# A small beta sheet against a helix and a strand

The surface covered by this binder consists of an alanine-rich helix, a neighboring strand and a stretch of loop, with charged side chains scattered among the hydrophobic ones. It belongs to 2-amino-4-hydroxy-6-hydroxymethyldihydropteridine pyrophosphokinase from Gemmatimonadota. All structures and binding effects described here were predicted, not measured.

Target sequence: MSTRVTGASRTLSDSIAPVRDVAYIALGSNLGDRAAHLAAGRAALEALPDSRILALSKVEETLPLDESPQEPYLNQMVALDTTLAPRQLLEALLDIERAEGRVRSTRWAPRTLDLDIVKFEEQTVREPDFVVPHPELPNRDFWRRELAEVRVTR

Starting minibinder, 84 residues: MKNPKEKLAEVISEEAKNEEEAKELGEKIKKKLGADSLEMRPLKVGDSGSVDYFYFYFEKDGDKADVELSAKEKKVVAWGFKEK

Here is the predicted structure of the unmutated complex.
Amino acid sequence: MSTRVTGASRTLSDSIAPVRDVAYIALGSNLGDRAAHLAAGRAALEALPDSRILALSKVEETLPLDESPQEPYLNQMVALDTTLAPRQLLEALLDIERAEGRVRSTRWAPRTLDLDIVKFEEQTVREPDFVVPHPELPNRDFWRRELAEVRVTR
Amino acid sequence: MKNPKEKLAEVISEEAKNEEEAKELGEKIKKKLGADSLEMRPLKVGDSGSVDYFYFYFEKDGDKADVELSAKEKKVVAWGFKEK
Repeated sequence: MSTRVTGASRTLSDSIAPVRDVAYIALGSNLGDRAAHLAAGRAALEALPDSRILALSKVEETLPLDESPQEPYLNQMVALDTTLAPRQLLEALLDIERAEGRVRSTRWAPRTLDLDIVKFEEQTVREPDFVVPHPELPNRDFWRRELAEVRVTR
Repeated sequence: MKNPKEKLAEVISEEAKNEEEAKELGEKIKKKLGADSLEMRPLKVGDSGSVDYFYFYFEKDGDKADVELSAKEKKVVAWGFKEK
């Protein structure tokens, strides 16, 4: 009885135990009861398959761009222990945003809840619709502060 | 668990001012849900010396519920539910 590895498609039933990774997810809200929307986001993340919150940053309020008609954001970073791969996590976050009533018709549209993958371990993803680390990380100082608060060392 | 989402929705904004009250609240919710087990996990934000959140985990027959209590707001702010 031999195990073949070369060229084989991998399935969960035929592979090693799922790999656990730490994903860093930025939560943001500038519409309605912003604190309640962040809390709903945390609850939704905790409910993801085989996932658990490891660390949370402080909630931080940031002002929108001067030209924006939007209310200030409340922001928080979550370190999430998960077995989801980066693309799976992205799809799950999009589903959470839709369930929370988010509509993104313009970049200035109010946001009930934003969920962004900022980092996923030390991995890079470079796909047309999905980039990790998030392209705005160099431009958002509050993300860098919050990420420093929650970074988990393996 | 019987009607878990309705029961969990009722605990939003329930208050607990300190760890002792948080433990009491967890037991109250356990009874409300008819759960077999309760785990309370304190969570600190960053390097703070104090607890910022209490997470309560409840289980019954593979069903799982969680409740988040904010230590700053001194009240329940969120819940989740996963059925078996």

Each mutant was made from, and compared with, the best design so far, called the baseline. Residues belong to the binder unless labeled as the target's.

## The sheet's contacts with the target helix and strand

The first replacement, E39W, changed a strand 1 glutamate that only grazed target R52. Predicted engagement fell far below the baseline. No reliable pose emerged, although losing a negative charge near an arginine may have contributed.

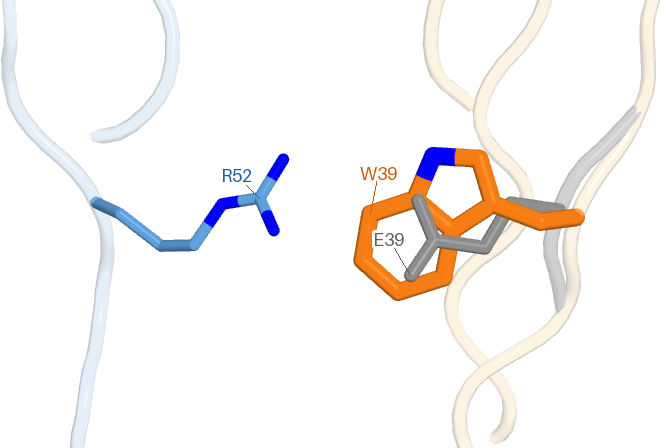
E39W overlaid on the baseline pose near target R52, with the old side chain gray, the new one orange and target residues blue. The close-ups each come from a single predicted structure, whose polar contacts are dashed; a bond that most other predictions lack is treated as absent in the text.

R41I removed an arginine that lay against target R52, despite their like charges, and hydrogen-bonded to the backbone of target I53. This was likely a much poorer binder. Its placement was uncertain, but an isoleucine side chain cannot supply that hydrogen bond.

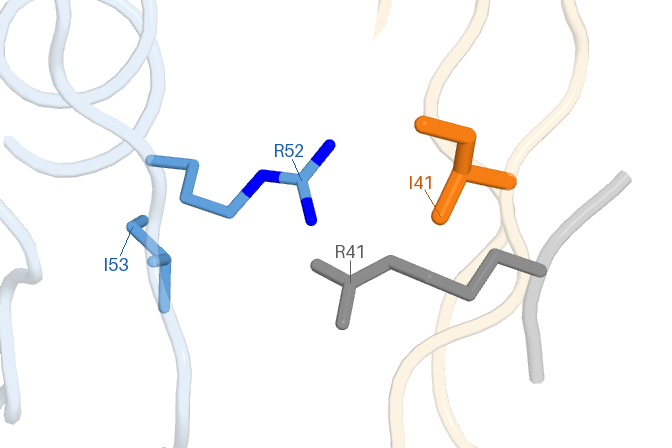
R41I with target R52 and I53.

On strand 4, K82F replaced a lysine that hydrogen-bonded to the backbone of target E46 and touched target A47. The mutant was predicted to grip far worse. It had no dependable pose, and the loss of a hydrogen-bond donor is one possible cause.

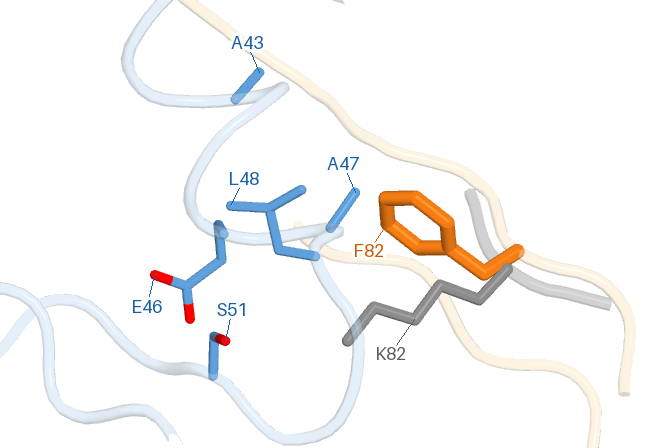
K82F overlaid on the baseline pose near target A43, E46 and A47.

W79F trimmed a tryptophan that just brushed target A43. Predicted affinity stayed about level, and the baseline was kept. Phenylalanine made the same glancing contact, suggesting that the larger ring added little.

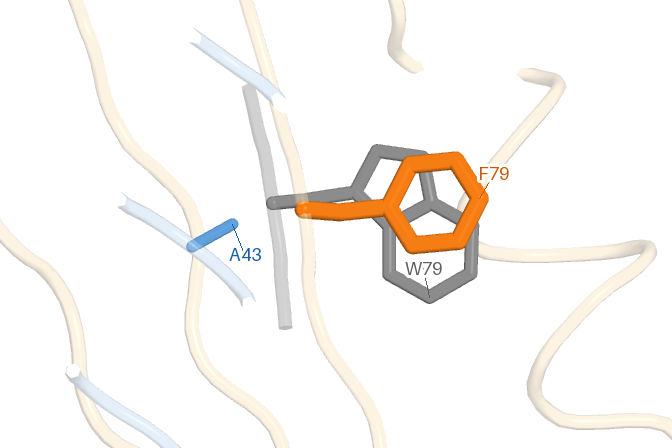
W79F beside target A43.

E39Q neutralized the glutamate at the fringe of target R52. By the model's reckoning, this was a weaker binder. No clear pose resulted, but since glutamine nearly matches glutamate in size, both replacements here pointed toward a role for charge.

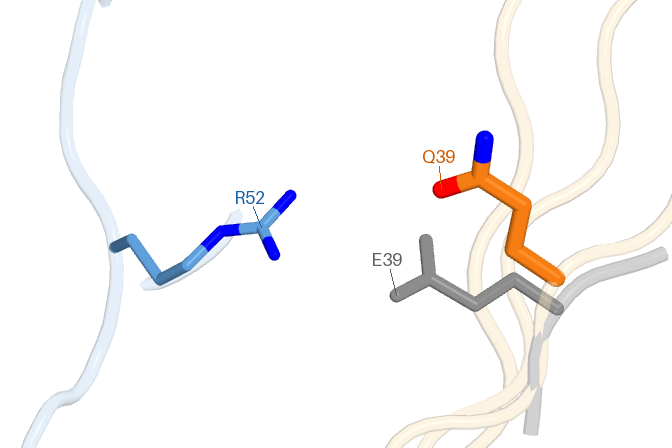
E39Q beside target R52.

On strand 3, E68D shortened the glutamate that leaned on target R42 and formed a salt bridge with it. Computed engagement dropped sharply. The mutant could not be placed reliably; aspartate keeps the charge, so it may have lacked the reach.

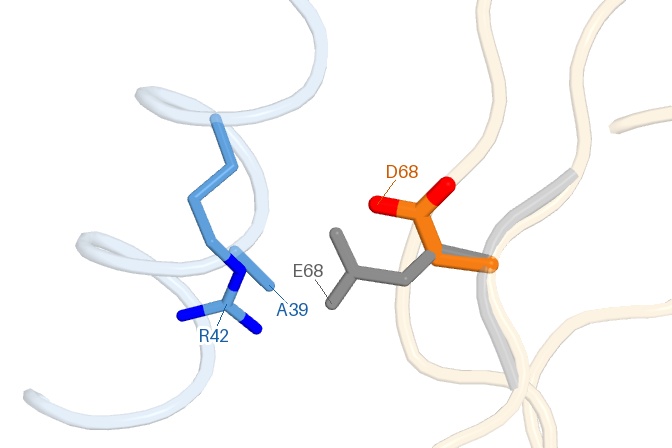
E68D overlaid on the baseline pose near target A39 and R42.

## Along the target strand and loop

L38F and L43I came together. L38 had no consistent target contact, while L43 rested on target L56. The pair likely made a poorer binder. Without a trustworthy pose, altered packing within the binder could not be distinguished from a worse fit to the target.

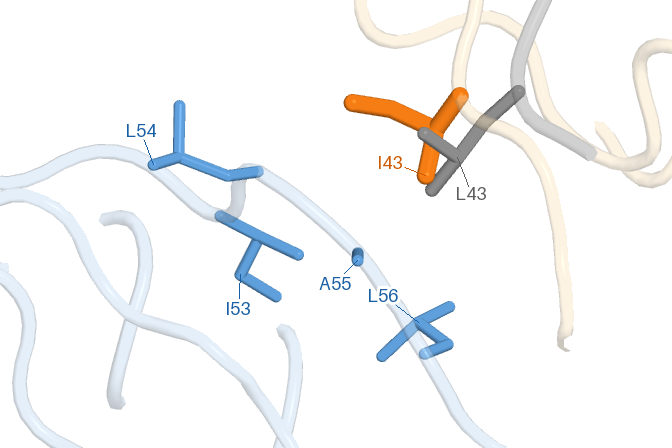
L43I with target I53, L54, A55 and L56.

R41K and Y57F changed the arginine beside target R52 and I53, plus a strand 2 tyrosine that touched target E46 and R52 and hydrogen-bonded to the former. The modeled grip weakened. The pose was unresolved, but either a shorter basic side chain or a missing hydroxyl could have cost a hydrogen bond.

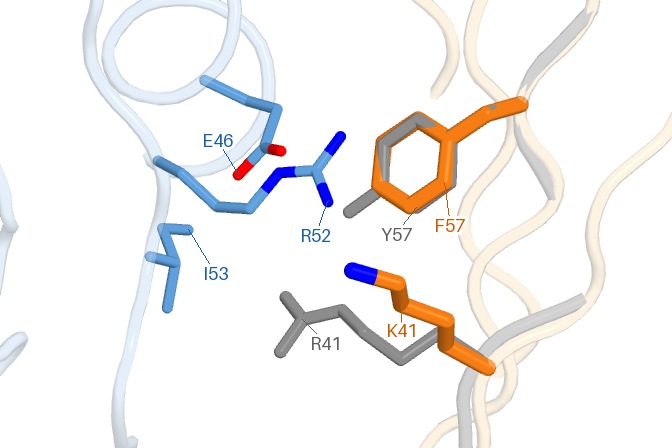
Y57F and R41K overlaid on the baseline pose near target E46, R52 and I53.

V45I enlarged a loop valine nestled against target L56, S57 and K58. Predicted affinity sank below the baseline. There was no convincing pose to explain why, though the spot may have had little room for another carbon.

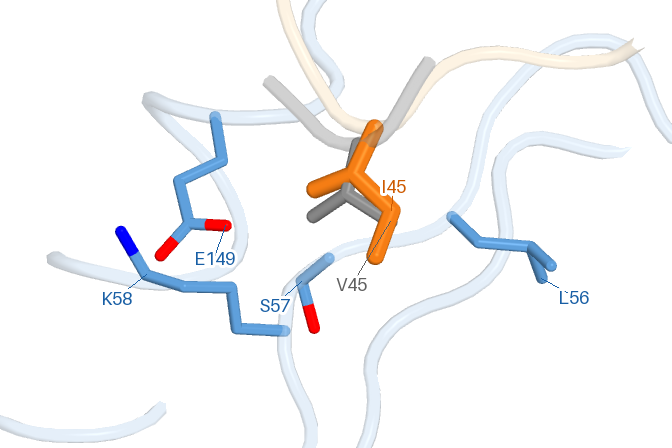
V45I with target L56, S57, K58 and E149.

## The middle of the sheet and its flanks

D66V replaced a strand 3 aspartate that made only faint contact with target E46. The model rated this a much stronger binder, and it became the baseline. V66 packed against target E46 and A47. Nearby, R41 gained a salt bridge to target E46, Y55 settled against that same glutamate, and Y53 hydrogen-bonded to target R42. Removing an acid that faced another acid probably relieved repulsion, and valine also suits a beta strand.

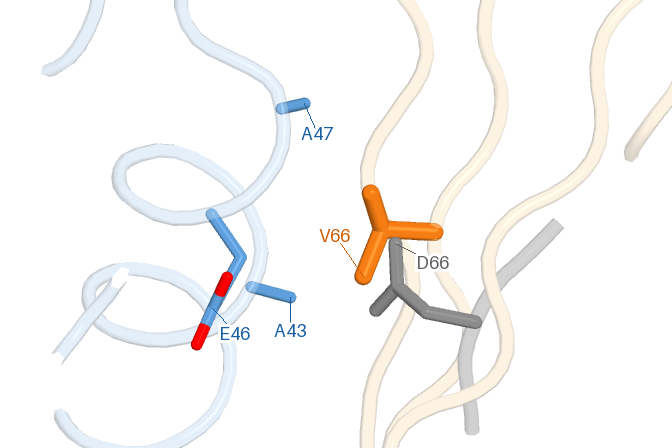
D66V with target A43, E46 and A47.

In this new baseline, E39 formed a salt bridge with target R52, and Y55 lay on target E46. Combining E39W with Y55D greatly reduced predicted engagement. No firm pose was found. Tryptophan cannot keep the bridge, and aspartate would again put negative charge near target E46, so both may have hurt.

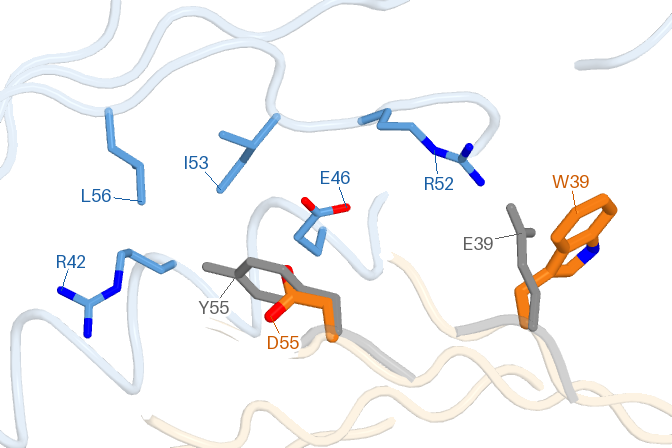
Y55D and E39W overlaid on the baseline pose near target R42, E46, R52 and I53.

D47W and G80W changed a loop aspartate that skimmed target K58 and a strand 4 glycine that scarcely reached target A43 and A47. The result was likely a far poorer binder. Yet W47 hydrogen-bonded to the backbone of target E149 and touched target R151, while W80 spread over target A43, A44, A47, I96 and A99. These added contacts did not explain the decline, and neither replacement was tested alone.

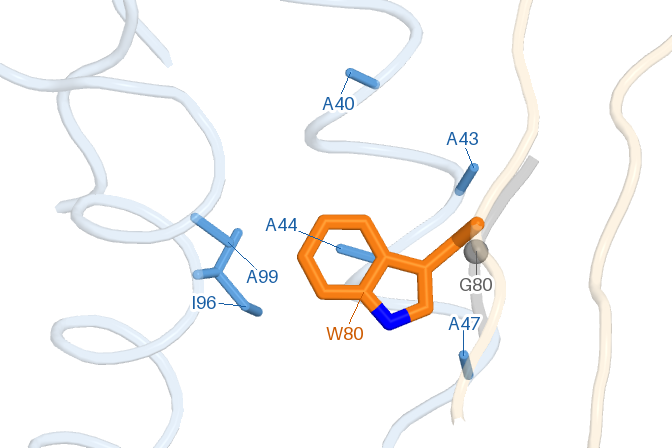
G80W with target A43, A44, A47, I96 and A99.

V45D put a charge in place of the valine lying on target L56, S57 and K58. The binder was predicted to hold on much less well. D45 made no lasting contact, and G46 lost its backbone hydrogen bond to target L56, although L43 gained contacts with target I53 and L54. Together with V45I, this suggested that the loop needed both valine's size and its nonpolar character.

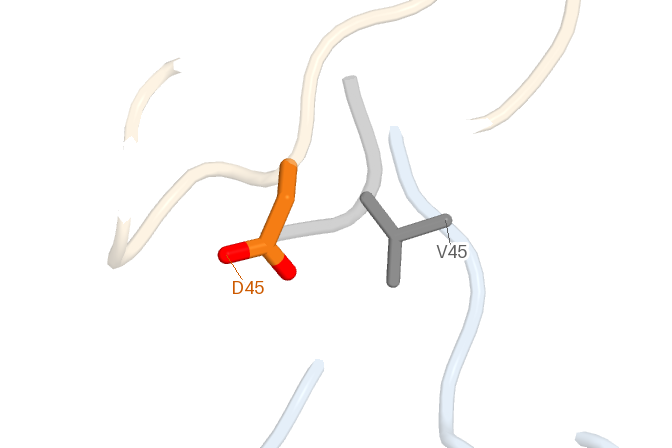
V45D, with the old binder overlaid on the new pose and no target residue close enough to draw.

## Around the alanines of the target helix

V66L and V77L lengthened two valines, the first seated on target E46 and A47, the second barely reaching target A39. Expected affinity fell below the baseline. L66 touched target A43 and E46 but no longer target A47, while L77 packed against target A39. The longer side chains may have fitted the helix less well, though their effects could not be separated.

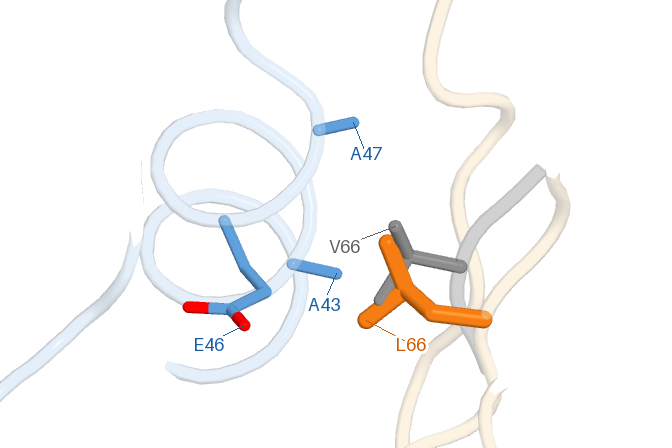
V66L with target A43, E46 and A47.

K64V and G80F replaced a strand 3 lysine with no stable target contact and the glycine hovering by target A43 and A47. By the model's estimate this was a far stronger binder, and both replacements were carried forward. V64 met target A47, and F80 covered target A43, A44 and A47. L43 and Y55 also reached target I53, and V66 reached target A43, while Y57 let go of target E46. Alanines leave a low, hydrophobic surface that the new side chains probably covered well, but the credit belongs to the pair.

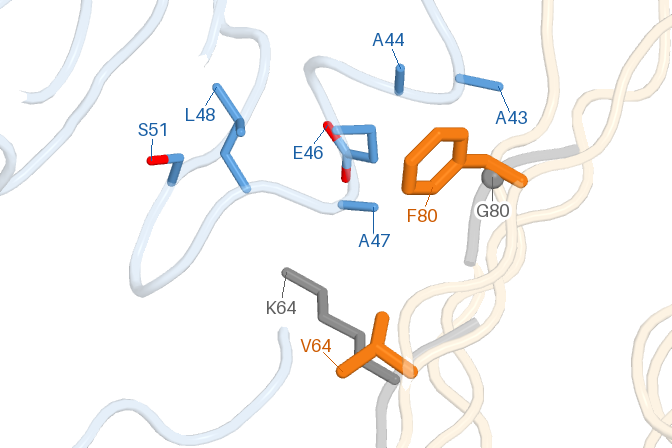
G80F and K64V with target A43, A44, E46 and A47.

L43F and V64S altered the leucine on target I53 and L56 and the valine on target A47. Modeled engagement fell steeply. F43 added target L54 and A55 to its contacts, but S64 lost touch with the target. Y55 left target I53, V66 left target A43, and Y57 returned to target E46. Either the bulky ring or the small polar serine could have shifted the sheet.

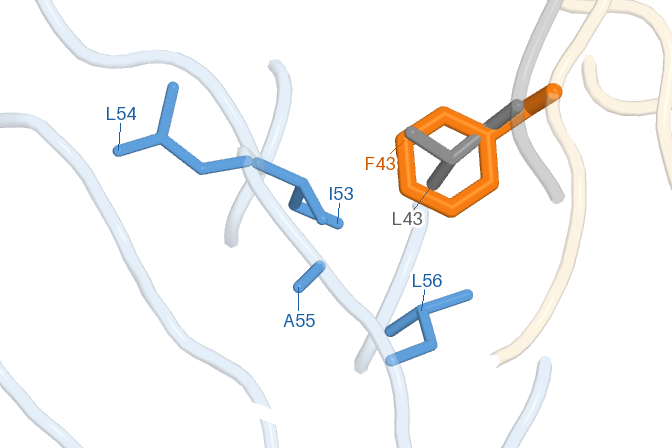
L43F with target I53, L54, A55 and L56.

Y55H and V66A shrank the tyrosine on target E46 and I53 and the valine on target A43, E46 and A47. The mutant was likely on par with the baseline, which stayed in place. H55 touched target R42 and hydrogen-bonded to target E46, and A66 still met target E46 and A47. R41 traded its packing on target R52 and its bond to target I53 for packing on target E46. Gains and losses may have balanced.

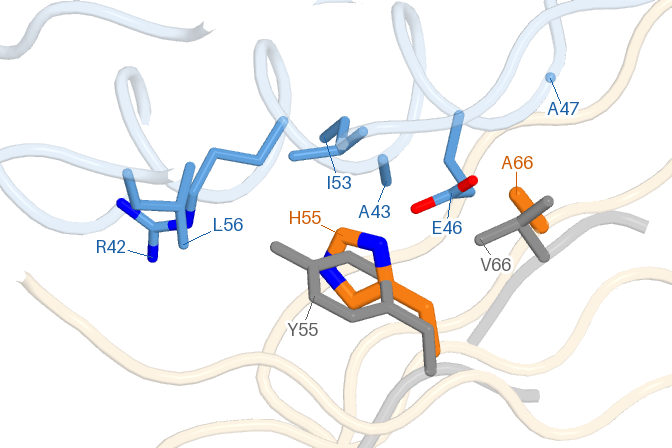
Y55H and V66A with target R42, A43, E46, A47 and I53.

V64M put a longer, more flexible side chain in place of the valine on target A47. The predicted grip was much worse. Methionine still touched that alanine, but Y55 lost target I53, Y57 regained target E46, and E68 packed against target R42. The tyrosines had shifted the same way in the mutant containing V64S, hinting that a compact, branched residue here helped seat the sheet.

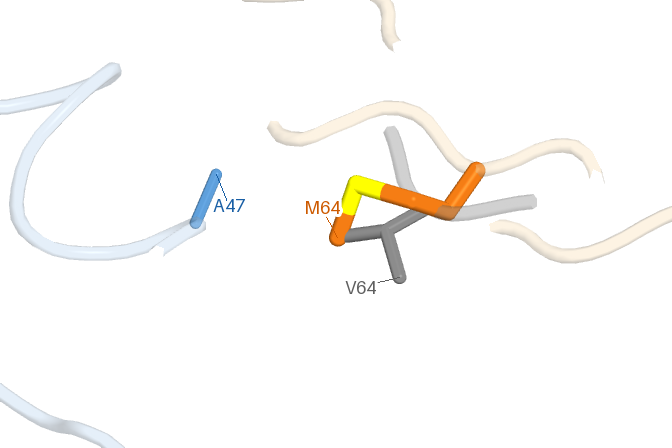
V64M beside target A47.

## The interface as a whole

The best design carried K64V, D66V and G80F. It was predicted to bind far better than the start, with a confidently modeled interface.

Final sequence: MKNPKEKLAEVISEEAKNEEEAKELGEKIKKKLGADSLEMRPLKVGDSGSVDYFYFYFEKDGDVAVVELSAKEKKVVAWFFKEK

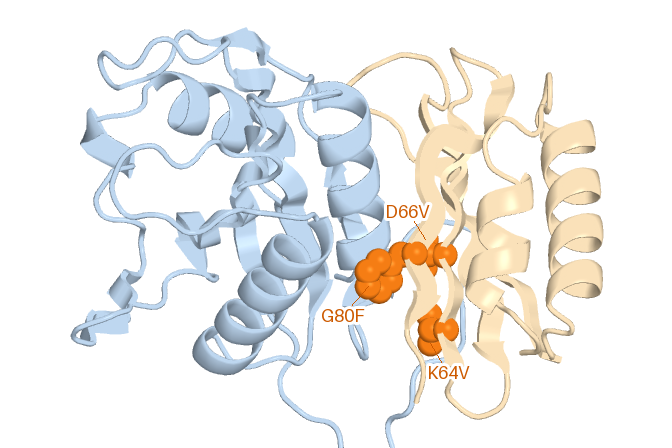
The final complex, with the target pale blue, the binder pale orange and side chains that differ from the start as orange spheres.

Over target A43, A44 and A47, the predictions favored a hydrophobic patch: valine at binder position 64 together with phenylalanine at 80, and a small nonpolar residue at 66. Along the target strand, they favored L43 and V45 against target L56, with G46 supplying a backbone hydrogen bond.

The target's charges were best met by opposite ones: E39 for target R52, R41 for target E46, and the full reach of E68 for target R42. Y53 and Y55 packed among these pairs, although histidine at 55 was tolerated alongside alanine at 66.

The predictions argued against aspartate at 45 or 66, methionine at 64, phenylalanine at 82, and paired tryptophans at 47 and 80. Extra bulk often added contacts without improving predicted binding, so the favored side chains were those that matched the local charge and fitted the available space.